Scientist: The target is an RsaL-like HTH domain-containing protein from an unclassified Pseudomonas, and the binder is a nanobody. Both are numbered straight along the chain shown, not by an antibody scheme.
Target: MKPNKSRNSALVRELVQRRVDHNLSQKAFWARFGISQANASRIETTAMLSPSLSILLQLYAQGVIPDERLAVCDARD
Starting nanobody: QVQLQESGGGLVQPGGSLRLSCAASGSISSINRMGWYRQPPGKQREWVATIYISGSTSYADSVKGRFAISRDNAKNTVYLQMNDLKPEDTAVYYCNAMNLGERSWGQGTQVTVSS

Co-folded model of the target and the binder:
Amino acid sequence: MKPNKSRNSALVRELVQRRVDHNLSQKAFWARFGISQANASRIETTAMLSPSLSILLQLYAQGVIPDERLAVCDARD
Amino acid sequence: QVQLQESGGGLVQPGGSLRLSCAASGSISSINRMGWYRQPPGKQREWVATIYISGSTSYADSVKGRFAISRDNAKNTVYLQMNDLKPEDTAVYYCNAMNLGERSWGQGTQVTVSS
């Protein structure tokens, strides 16, 4: 899949800076989105995002999805 | 493409208050968040507070309950209300905006908290 490179690149840059500002590791930050550490590394290197992930991350970057709401979404089942 | 102009810094006694302003101009339609950072003397710049385009806010632990970030959309201006100021709040305060994945920084405004 060939994502929209300029939008996804800008989005990933914004999110990397957010995680760094909050002193979160790559693993800890992306696990909240159900993303493995290996895939997190790939995302930060390539900015390749599925369309659904891109939409989710855009809403997160705008502040529509608070961090505390992400923390509770990994309910066990 | 985004220009940021800070104002409102100054000298204040411990326990006092200041309100910083940051006016944004230029290509501002893509800004997802704006925030304040500070650089104390001899230390690294540190994050203070963020306001997102959604209106949600976030604060560093050291300023929670004392500082409040807000925005006036009509003026494209973000404010930092700083109450109960302490000597350790002394720093150059920088406004920051995240636009299309790139940070823009203001030139900074000095806040000095001293007797």
């Amino acid at each position: 899949m060939k994502p929209n490179k300029s939008r996804n690149s800008a989005l990933v840059r914004e999110l990397v800076q957010r995680r760094v500002d909050h002193n979160l590791s790559q693993k800890a930050f992306w696990a909240r989105f159900g993303i493995s550490q290996a895939n997190a590394s790939r995302i930060e290197t390539t900015a390749m995002l599925s369309p659904s992930l891109s939409i989710l991350l855009q809403l997160y970057a705008q502040g529509v999805i608070p961090d505390e709401r992400l923390a509770v979404c990994d309910a066990r089942d | 493409q985004v220009q940021l102009q800070e104002s409102g810094g100054g000298l204040v006694q411990p326990g006092g208050s200041l309100r910083l302003s940051c006016a944004a101009s230029g290509s501002i339609s893509s800004i997802n968040r704006m925030g304040w950072y500070r650089q104390p003397p001899g230390k690294q710049r540190e994050w203070v507070a963020t306001i997102y385009i959604s209106g949600s806010t976030s604060y560093a632990d050291s300023v929670k309950g004392r500082f409040a970030i807000s925005r006036d959309n009509a003026k494209n201006t973000v404010y930092l209300q700083m109450n109960d100021l302490k000597p350790e709040d002394t720093a150059v305060y920088y406004c920051n905006a995240m636009n299309l994945g790139e940070r823009s920084w203001g030139q900074g405004t000095q806040v000095t908290v001293s007797s």
How does the starting design sit?

Colleague: All three binding loops and part of the framework touch the target. None of these binders has been made or tested; the poses and the binding effects alike are model predictions. In CDR1, Asn32 and Arg33 meet the target's Glu14. In CDR2, Tyr52 packs on the target's Arg18, Gln62 and Gly63, while Ile53, Ser54 and Ser56 line the same Gln62–Val64 stretch. In CDR3, Met98 packs on target Glu14 and Gln17, the backbone of Gly101 hydrogen-bonds to Arg13, and Arg103 reaches Gln17 and Asp21. From the framework, Tyr37 meets Asp21 and Trp47 meets His22. That design is the first reference.

Scientist: Start in CDR3. Is binding gained or reduced with Arg103Pro?

Colleague: Gained, and by a large margin, in the prediction. Arg103 has a salt bridge with the target's Asp21 and both packs on and hydrogen-bonds to Gln17. Pro103 has no lasting contact at all. Nearby, Arg33 now packs on Glu14, while Met98 lets go of Gln17. Those contacts don't explain the size of the gain; they only suggest that arginine's salt bridge is worth less than it looks. Pro103 goes into the reference.

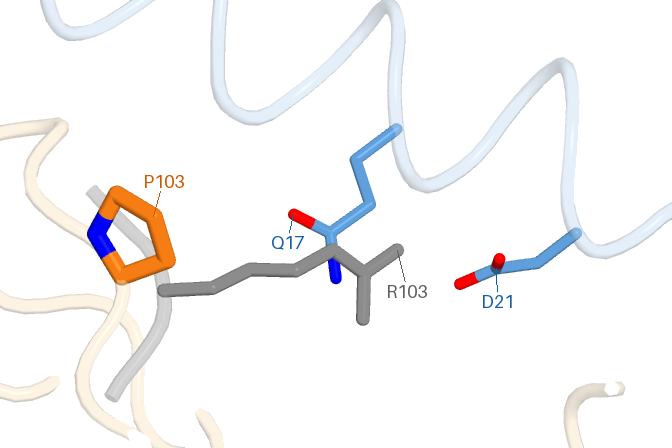
Arg103Pro in close-up, with the old side chain in gray, the new one in orange and the target's Gln17 and Asp21 in blue. These views use one predicted model apiece and draw its polar contacts as dashes; the discussion ignores those that don't recur across predictions.

Scientist: The next step pairs two changes, Ser54Ala in CDR2 and Pro103Asn in CDR3. What happens to binding if we go with both?

Colleague: It is predicted to improve plainly. Ser54's side chain hydrogen-bonds to the backbone of the target's Gln62 and Gly63, and alanine gives that up. Ala54 still keeps the backbone-to-backbone bond with Gln62 and the packing on Gly63 and Val64. Asn103 only grazes Gln17, where proline has nothing. Around Glu14, Arg33's salt bridge and Asn32's packing disappear, and Gly101's backbone gains a hydrogen bond. Perhaps small, nonpolar alanine suits the packing at 54, but the changes came together, so neither earns the credit alone. Both join the reference.

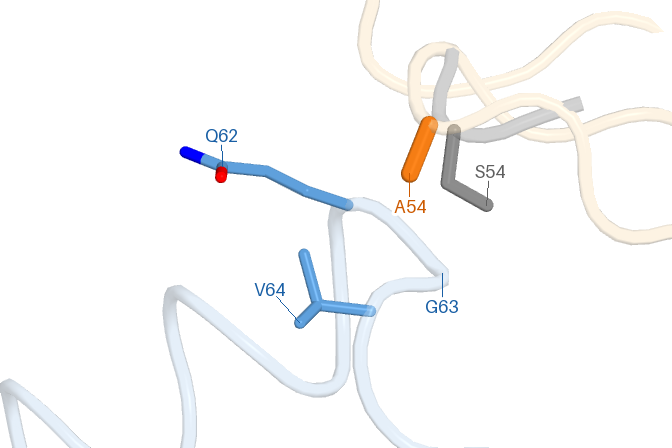
Ser54Ala in close-up, with the target's Gln62, Gly63 and Val64.

Scientist: Over to CDR1. Tell me whether the Asn32Tyr variant gains or loses affinity for the target.

Colleague: It loses affinity, heavily, according to the model. Asn32 hydrogen-bonds to the target's Glu14 and packs on Ala61 and Gln62. Tyr32 keeps the packing but bonds to Gln62 instead of Glu14. Arg33 regains its salt bridge with Glu14, yet the backbone bonds from Leu100 and Gly101 to Arg13 are gone. A likely reason is that the bulkier tyrosine can't replace asparagine's small polar group beside Glu14. The reference keeps Asn32.

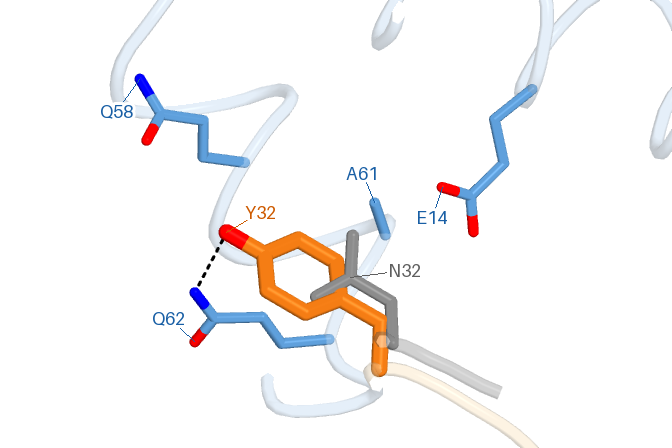
Asn32Tyr in close-up, with the target's Glu14, Gln58, Ala61 and Gln62.

Scientist: Would Leu100Asn, in CDR3, disrupt binding to the target?

Colleague: No, predicted binding looks undisturbed. Leu100 contributes a hydrogen bond from its backbone to the target's Arg13. Asn100 loses that bond and lightly brushes Ala10, Arg13 and Glu14 instead. Leucine's side chain has no listed contact here, which may be why a polar replacement costs so little. With no gain to carry forward, Leu100 stays.

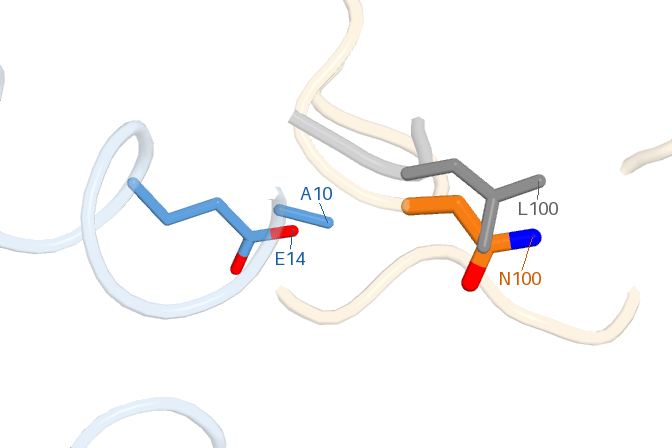
Leu100Asn in close-up, with the target's Ala10 and Glu14.

Scientist: In which direction does Arg33Tyr, in CDR1, push binding?

Colleague: Downward, and far, in the prediction. Arg33's side chain hydrogen-bonds to the backbone of the target's Glu14. Tyr33 packs on Glu14 but makes no such bond, and the backbone bonds from Leu100 to Arg13 and from Gly101 to Glu14 vanish too. The plain inference is charge: arginine is positive and suits acidic Glu14, while tyrosine is neutral. Arg33 remains in the reference.

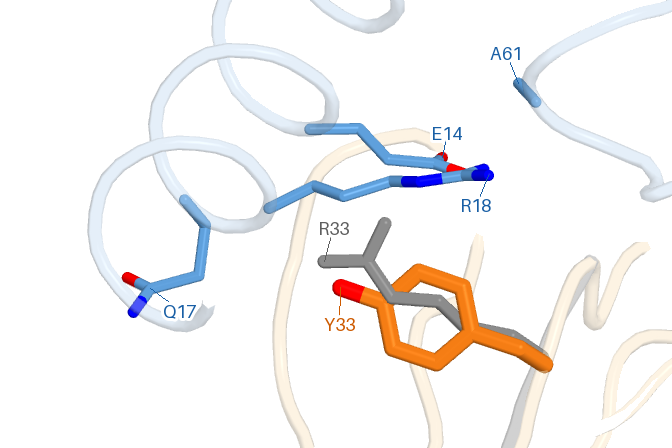
Arg33Tyr in close-up, with the target's Glu14, Gln17, Arg18 and Ala61.

Scientist: I'm curious whether Leu100Glu leaves the target bound more firmly than the reference does.

Colleague: No, just as firmly, as far as the model can tell. The backbone of residue 100 hydrogen-bonds to the target's Arg13 with either side chain. Glutamate's negative charge might be expected to help near Arg13, but no side-chain contact with it appears, which fits the flat result. Leu100 stays again.

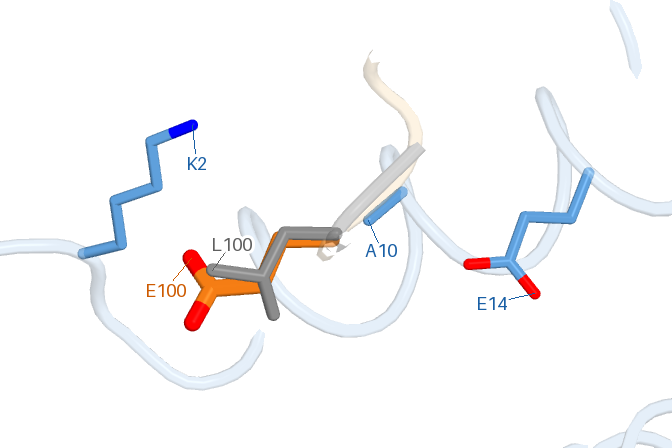
Leu100Glu in close-up, with the target's Lys2, Ala10 and Glu14.

Scientist: Back to CDR2. Is binding gained or reduced with Ser56Tyr?

Colleague: Gained, plainly, by prediction. Ser56 makes a single hydrogen bond, to the backbone of the target's Gly63. Tyr56 packs on Gly63, Pro66 and Asp67, and hydrogen-bonds to the side chains of Asp67 and Glu68 and to Asp67's backbone. Gly101's backbone bond to Glu14 is lost along the way. Tyrosine is probably better here because it is large and aromatic with a polar tip, so it can pack and hydrogen-bond at once. Tyr56 enters the reference.

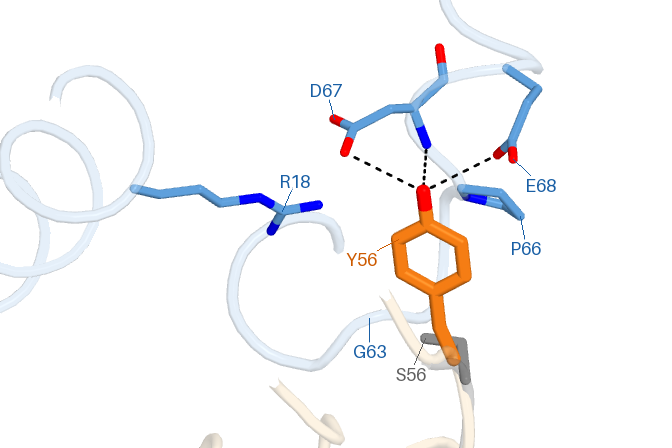
Ser56Tyr in close-up, with the target's Arg18, Gly63, Pro66, Asp67 and Glu68.

Scientist: Two residues along, still in CDR2, what happens to binding if we go with Ser58Leu?

Colleague: It is expected to get weaker, by a clear amount. Ser58 hydrogen-bonds to the target's His22; Leu58 can only pack on it. Tyr52 picks up packing on Ala61, but Tyr56 loses a hydrogen bond to Asp67. Leucine has no polar side-chain group to offer the histidine, which probably accounts for part of the loss. Ser58 stays.

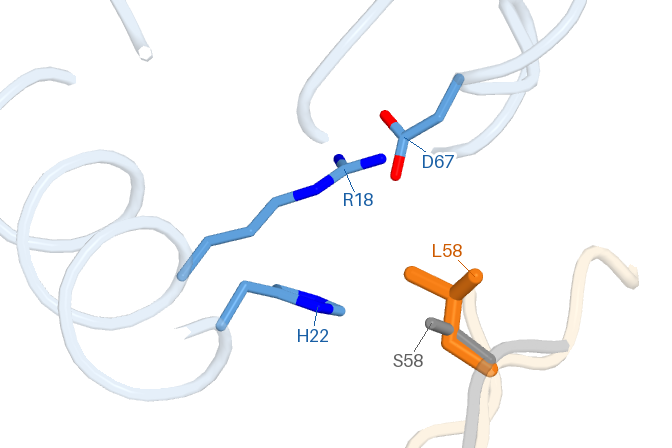
Ser58Leu in close-up, with the target's Arg18, His22 and Asp67.

Scientist: Tell me whether the Leu100Ile variant, in CDR3, gains or loses affinity for the target.

Colleague: It loses a great deal of affinity in the prediction. Leu100's backbone bond to the target's Arg13 goes, and Ile100 packs on Gln62 instead. Gly101's bond to Arg13 is lost as well, along with Asn32's packing on Ala61 and Arg33's on Glu14. Leucine and isoleucine are alike in size and greasiness, so side-chain chemistry doesn't explain such a drop. Leu100 is kept.

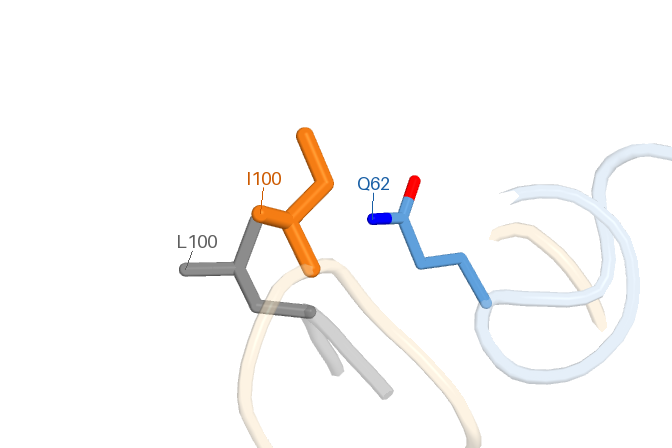
Leu100Ile in close-up, with the old binder laid onto the new pose and the target's Gln62 drawn.

Scientist: Here is another pair in CDR3, Glu102Ala with Asn103Asp. Would they disrupt binding to the target?

Colleague: Yes, binding is predicted to be disrupted, clearly though not drastically. Glu102 forms a salt bridge with the target's Arg13, and Ala102 has no lasting contact. Asn103's light touch on Gln17 also goes once it is aspartate. Losing the negative charge opposite Arg13 is the likelier cause, but the pair can't be separated. The reference holds on to Glu102 and Asn103.

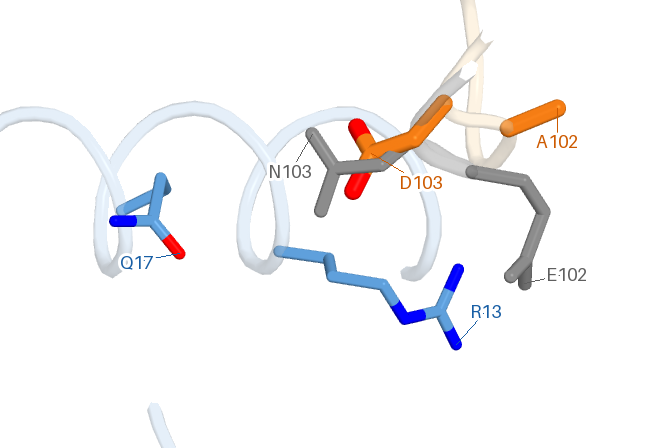
Glu102Ala and Asn103Asp in close-up, with the target's Arg13 and Gln17.

Scientist: And a pair across two loops: Arg33Leu in CDR1 and Ser58Asp in CDR2. In which direction does it push binding?

Colleague: Sharply downward, says the model, and the whole pose shifts. Arg33 hydrogen-bonds to the backbone of the target's Glu14 and packs on that residue; Leu33 packs on Arg18 instead. Asp58 gives up Ser58's bond to His22 and sits near Asp67, which is also negative. Asn32 and Trp47 lose packing too. Lost positive charge at 33 and repulsion at 58 could both contribute, and this step can't divide the blame. Neither change is carried forward.

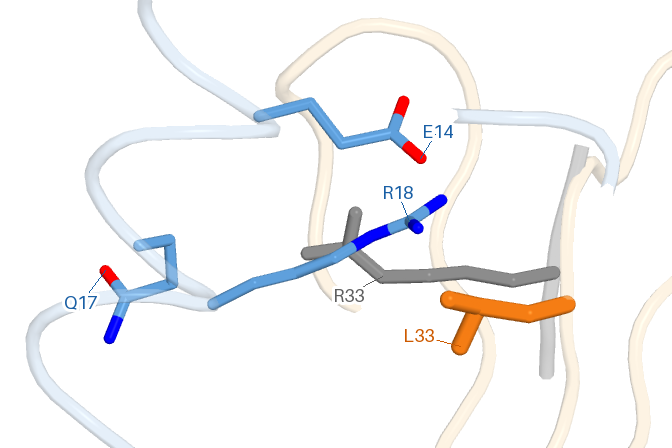
Arg33Leu in close-up, with the target's Glu14, Gln17 and Arg18.

Scientist: Does Asn32Val, in CDR1, leave the target bound more firmly than the reference does?

Colleague: No, far less firmly, by prediction. Asn32's hydrogen bond to the target's Glu14 is lost, and Val32 only skims Ala61 and Gln62. Arg33 swaps its bond to Glu14's backbone for a salt bridge with that residue, while Ile53's backbone bond to Gln62 and Met98's packing on Gln17 go. Valine has no polar group for Glu14, a plausible root of the loss. Asn32 stays.

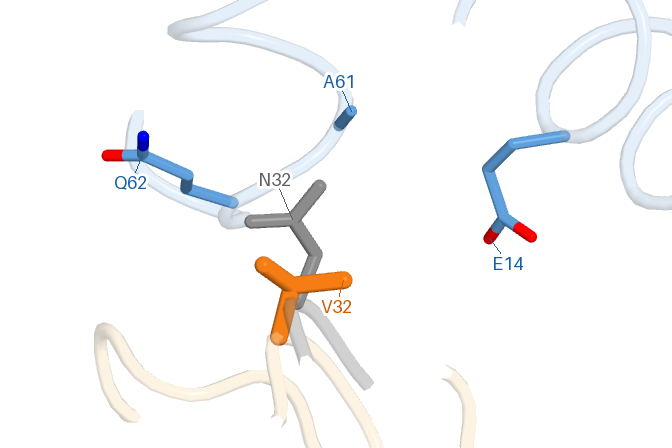
Asn32Val in close-up, with the target's Glu14, Ala61 and Gln62.

Scientist: Is binding gained or reduced with Gly101Ala, in CDR3?

Colleague: Reduced, to a clear degree, in the model. Gly101's backbone hydrogen-bonds to the target's Arg13, and Ala101 has no lasting contact. Arg33 also stops packing on Glu14 and ends up near Arg18, another positive charge, while Asn32 loses its packing on Gln62. Even one added methyl group may be too much at this spot. Gly101 remains.

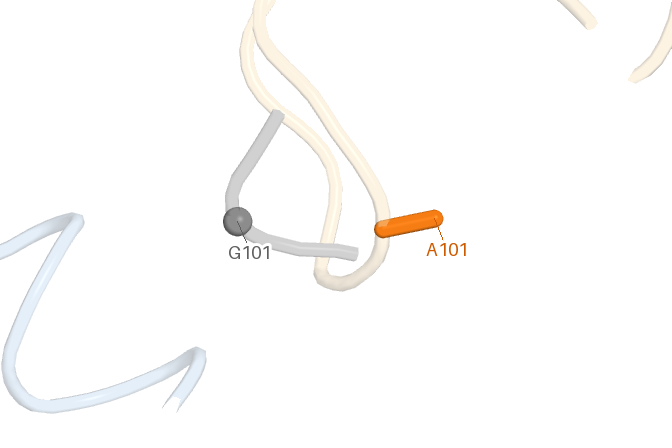
Gly101Ala in close-up, with the old binder laid onto the new pose and no target residue close enough to be drawn.

Scientist: In CDR2, what happens to binding if we go with Tyr52Asp?

Colleague: It is predicted to become much weaker. Tyr52 hydrogen-bonds to the target's Arg18 and packs on Arg18, Gln62 and Gly63. For Asp52 the model settles on no reliable pose, so its new contacts can't be read. Still, aspartate is small and lacks the aromatic ring behind that packing, and its charge evidently doesn't compensate, even with Arg18 nearby. Tyr52 stays.

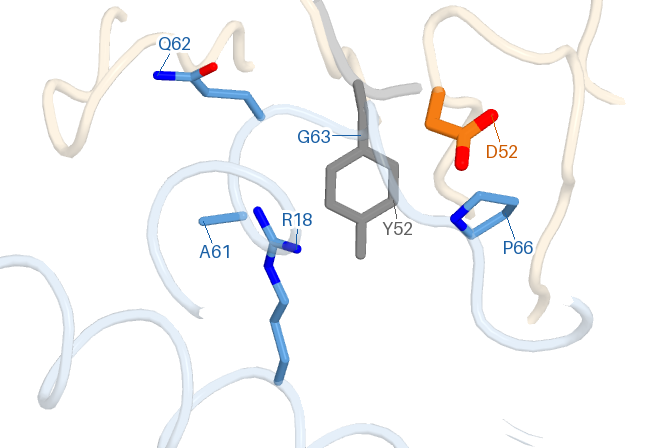
Tyr52Asp in close-up, with the target's Arg18, Ala61, Gln62, Gly63 and Pro66.

Scientist: Now Asn32Leu in CDR1 together with Glu102Asp in CDR3. Tell me whether that variant gains or loses affinity for the target.

Colleague: It loses affinity, clearly, on the model's reckoning. Leu32 drops the hydrogen bond to the target's Glu14 and merely grazes Ala61 and Gln62. Asp102 keeps the negative charge but not the salt bridge with Arg13, perhaps because its side chain is shorter. Arg33 gains a salt bridge with Glu14 and Leu100 packs on Ala10, without rescuing the result. The two changes share the blame, and the reference is unaltered.

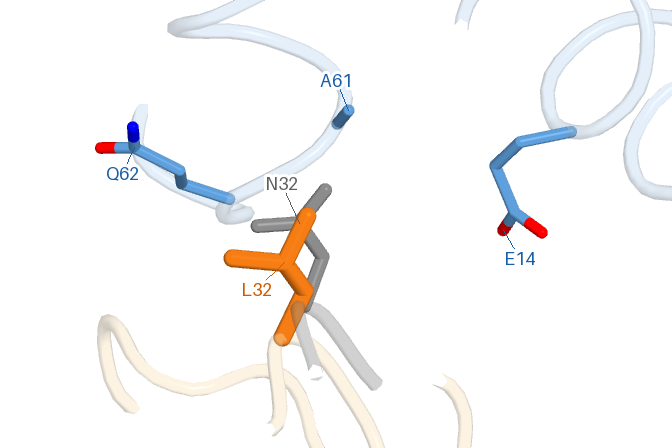
Asn32Leu in close-up, with the target's Glu14, Ala61 and Gln62.

Scientist: Would Arg33Asn, in CDR1, disrupt binding to the target?

Colleague: Yes, a clear disruption is predicted. Arg33 bonds to the backbone of the target's Glu14 and packs on it, whereas Asn33 has no lasting contact. Asn32 beside it also loses its packing on Gln62. Asparagine is polar but shorter and uncharged, so it probably can't do arginine's job. Arg33 stays.

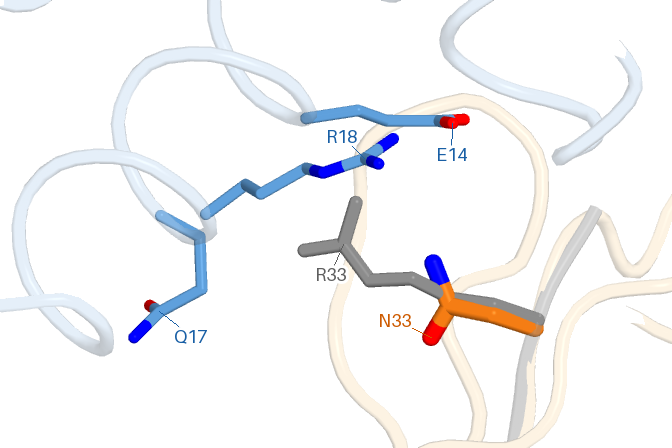
Arg33Asn in close-up, with the target's Glu14, Gln17 and Arg18.

Scientist: Take Arg33Leu by itself, without the change at 58. In which direction does it push binding?

Colleague: Steeply downward again, by prediction. Arg33 has the same bond and packing on the target's Glu14 to lose, but no trustworthy pose emerges for Leu33, so its contacts are unknown. Leucine's lack of charge is the simplest suspect. This also shows that the change at 33 is enough for a large predicted loss without Ser58Asp. Arg33 is retained.

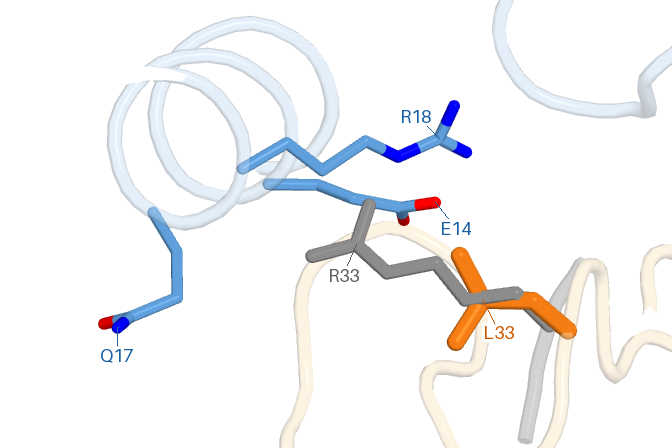
Arg33Leu on its own in close-up, with the target's Glu14, Gln17 and Arg18.

Scientist: In CDR3, does Met98His leave the target bound more firmly than the reference does?

Colleague: No, much less firmly, the model predicts. Met98 packs on the target's Glu14 and Gln17, and His98 still does. What disappears lies elsewhere: Asn32's packing on Gln62 and Gly101's backbone bond to Arg13. Methionine's flexible, nonpolar side chain may simply fit better than a polar ring, but the contacts at 98 don't show why. Met98 stays.

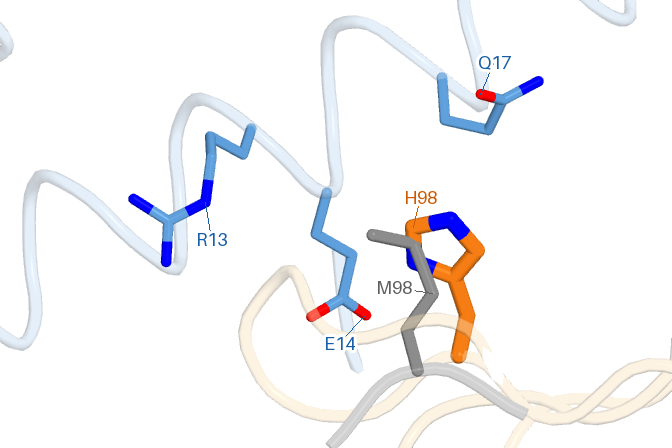
Met98His in close-up, with the target's Arg13, Glu14 and Gln17.

Scientist: So which design stands as the best overall?

Colleague: The reference carrying Ser54Ala, Ser56Tyr and Arg103Asn. It is predicted to bind far more strongly than the starting design, with a confidently modelled interface.
Final design: QVQLQESGGGLVQPGGSLRLSCAASGSISSINRMGWYRQPPGKQREWVATIYIAGYTSYADSVKGRFAISRDNAKNTVYLQMNDLKPEDTAVYYCNAMNLGENSWGQGTQVTVSS

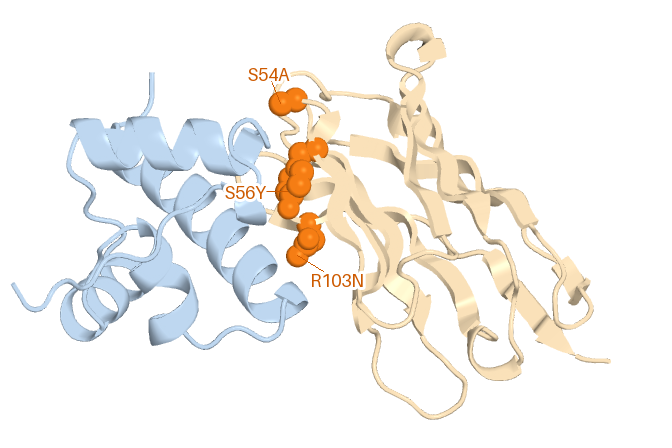
The whole final complex, with the target in pale blue, the binder in pale orange and the side chains that differ from the start as orange spheres.

Scientist: What does this target want from a binder?

Colleague: In CDR1, the predictions favor asparagine at 32, small and polar beside the target's Glu14, and arginine at 33, where tyrosine, asparagine and leucine all fare worse. In CDR2, they favor tyrosine at 52, over Arg18 and Gln62, and at 56, where it reaches Pro66, Asp67 and Glu68. Serine at 58 suits His22 better than leucine does. Alanine at 54 is compatible with the best design, though its own effect was never isolated.

In CDR3, they favor methionine at 98 and glycine at 101. Glutamate at 102 pairs with Arg13, but both replacements there came with a second change, so that lesson is softer. Position 100 tolerates asparagine and glutamate but not isoleucine, so polarity isn't the issue there. At 103, arginine is best avoided despite its salt bridge: proline alone is a large predicted gain, and asparagine sits in the best design.

The things to avoid are greasy side chains at 32 and 33, the loss of the aromatic ring at 52, and added bulk at 101. Negative charge near Asp67 also looks risky, though that was seen only alongside a harmful change at 33. And a contact count can mislead: the change at 103 removes a salt bridge and is still predicted to help.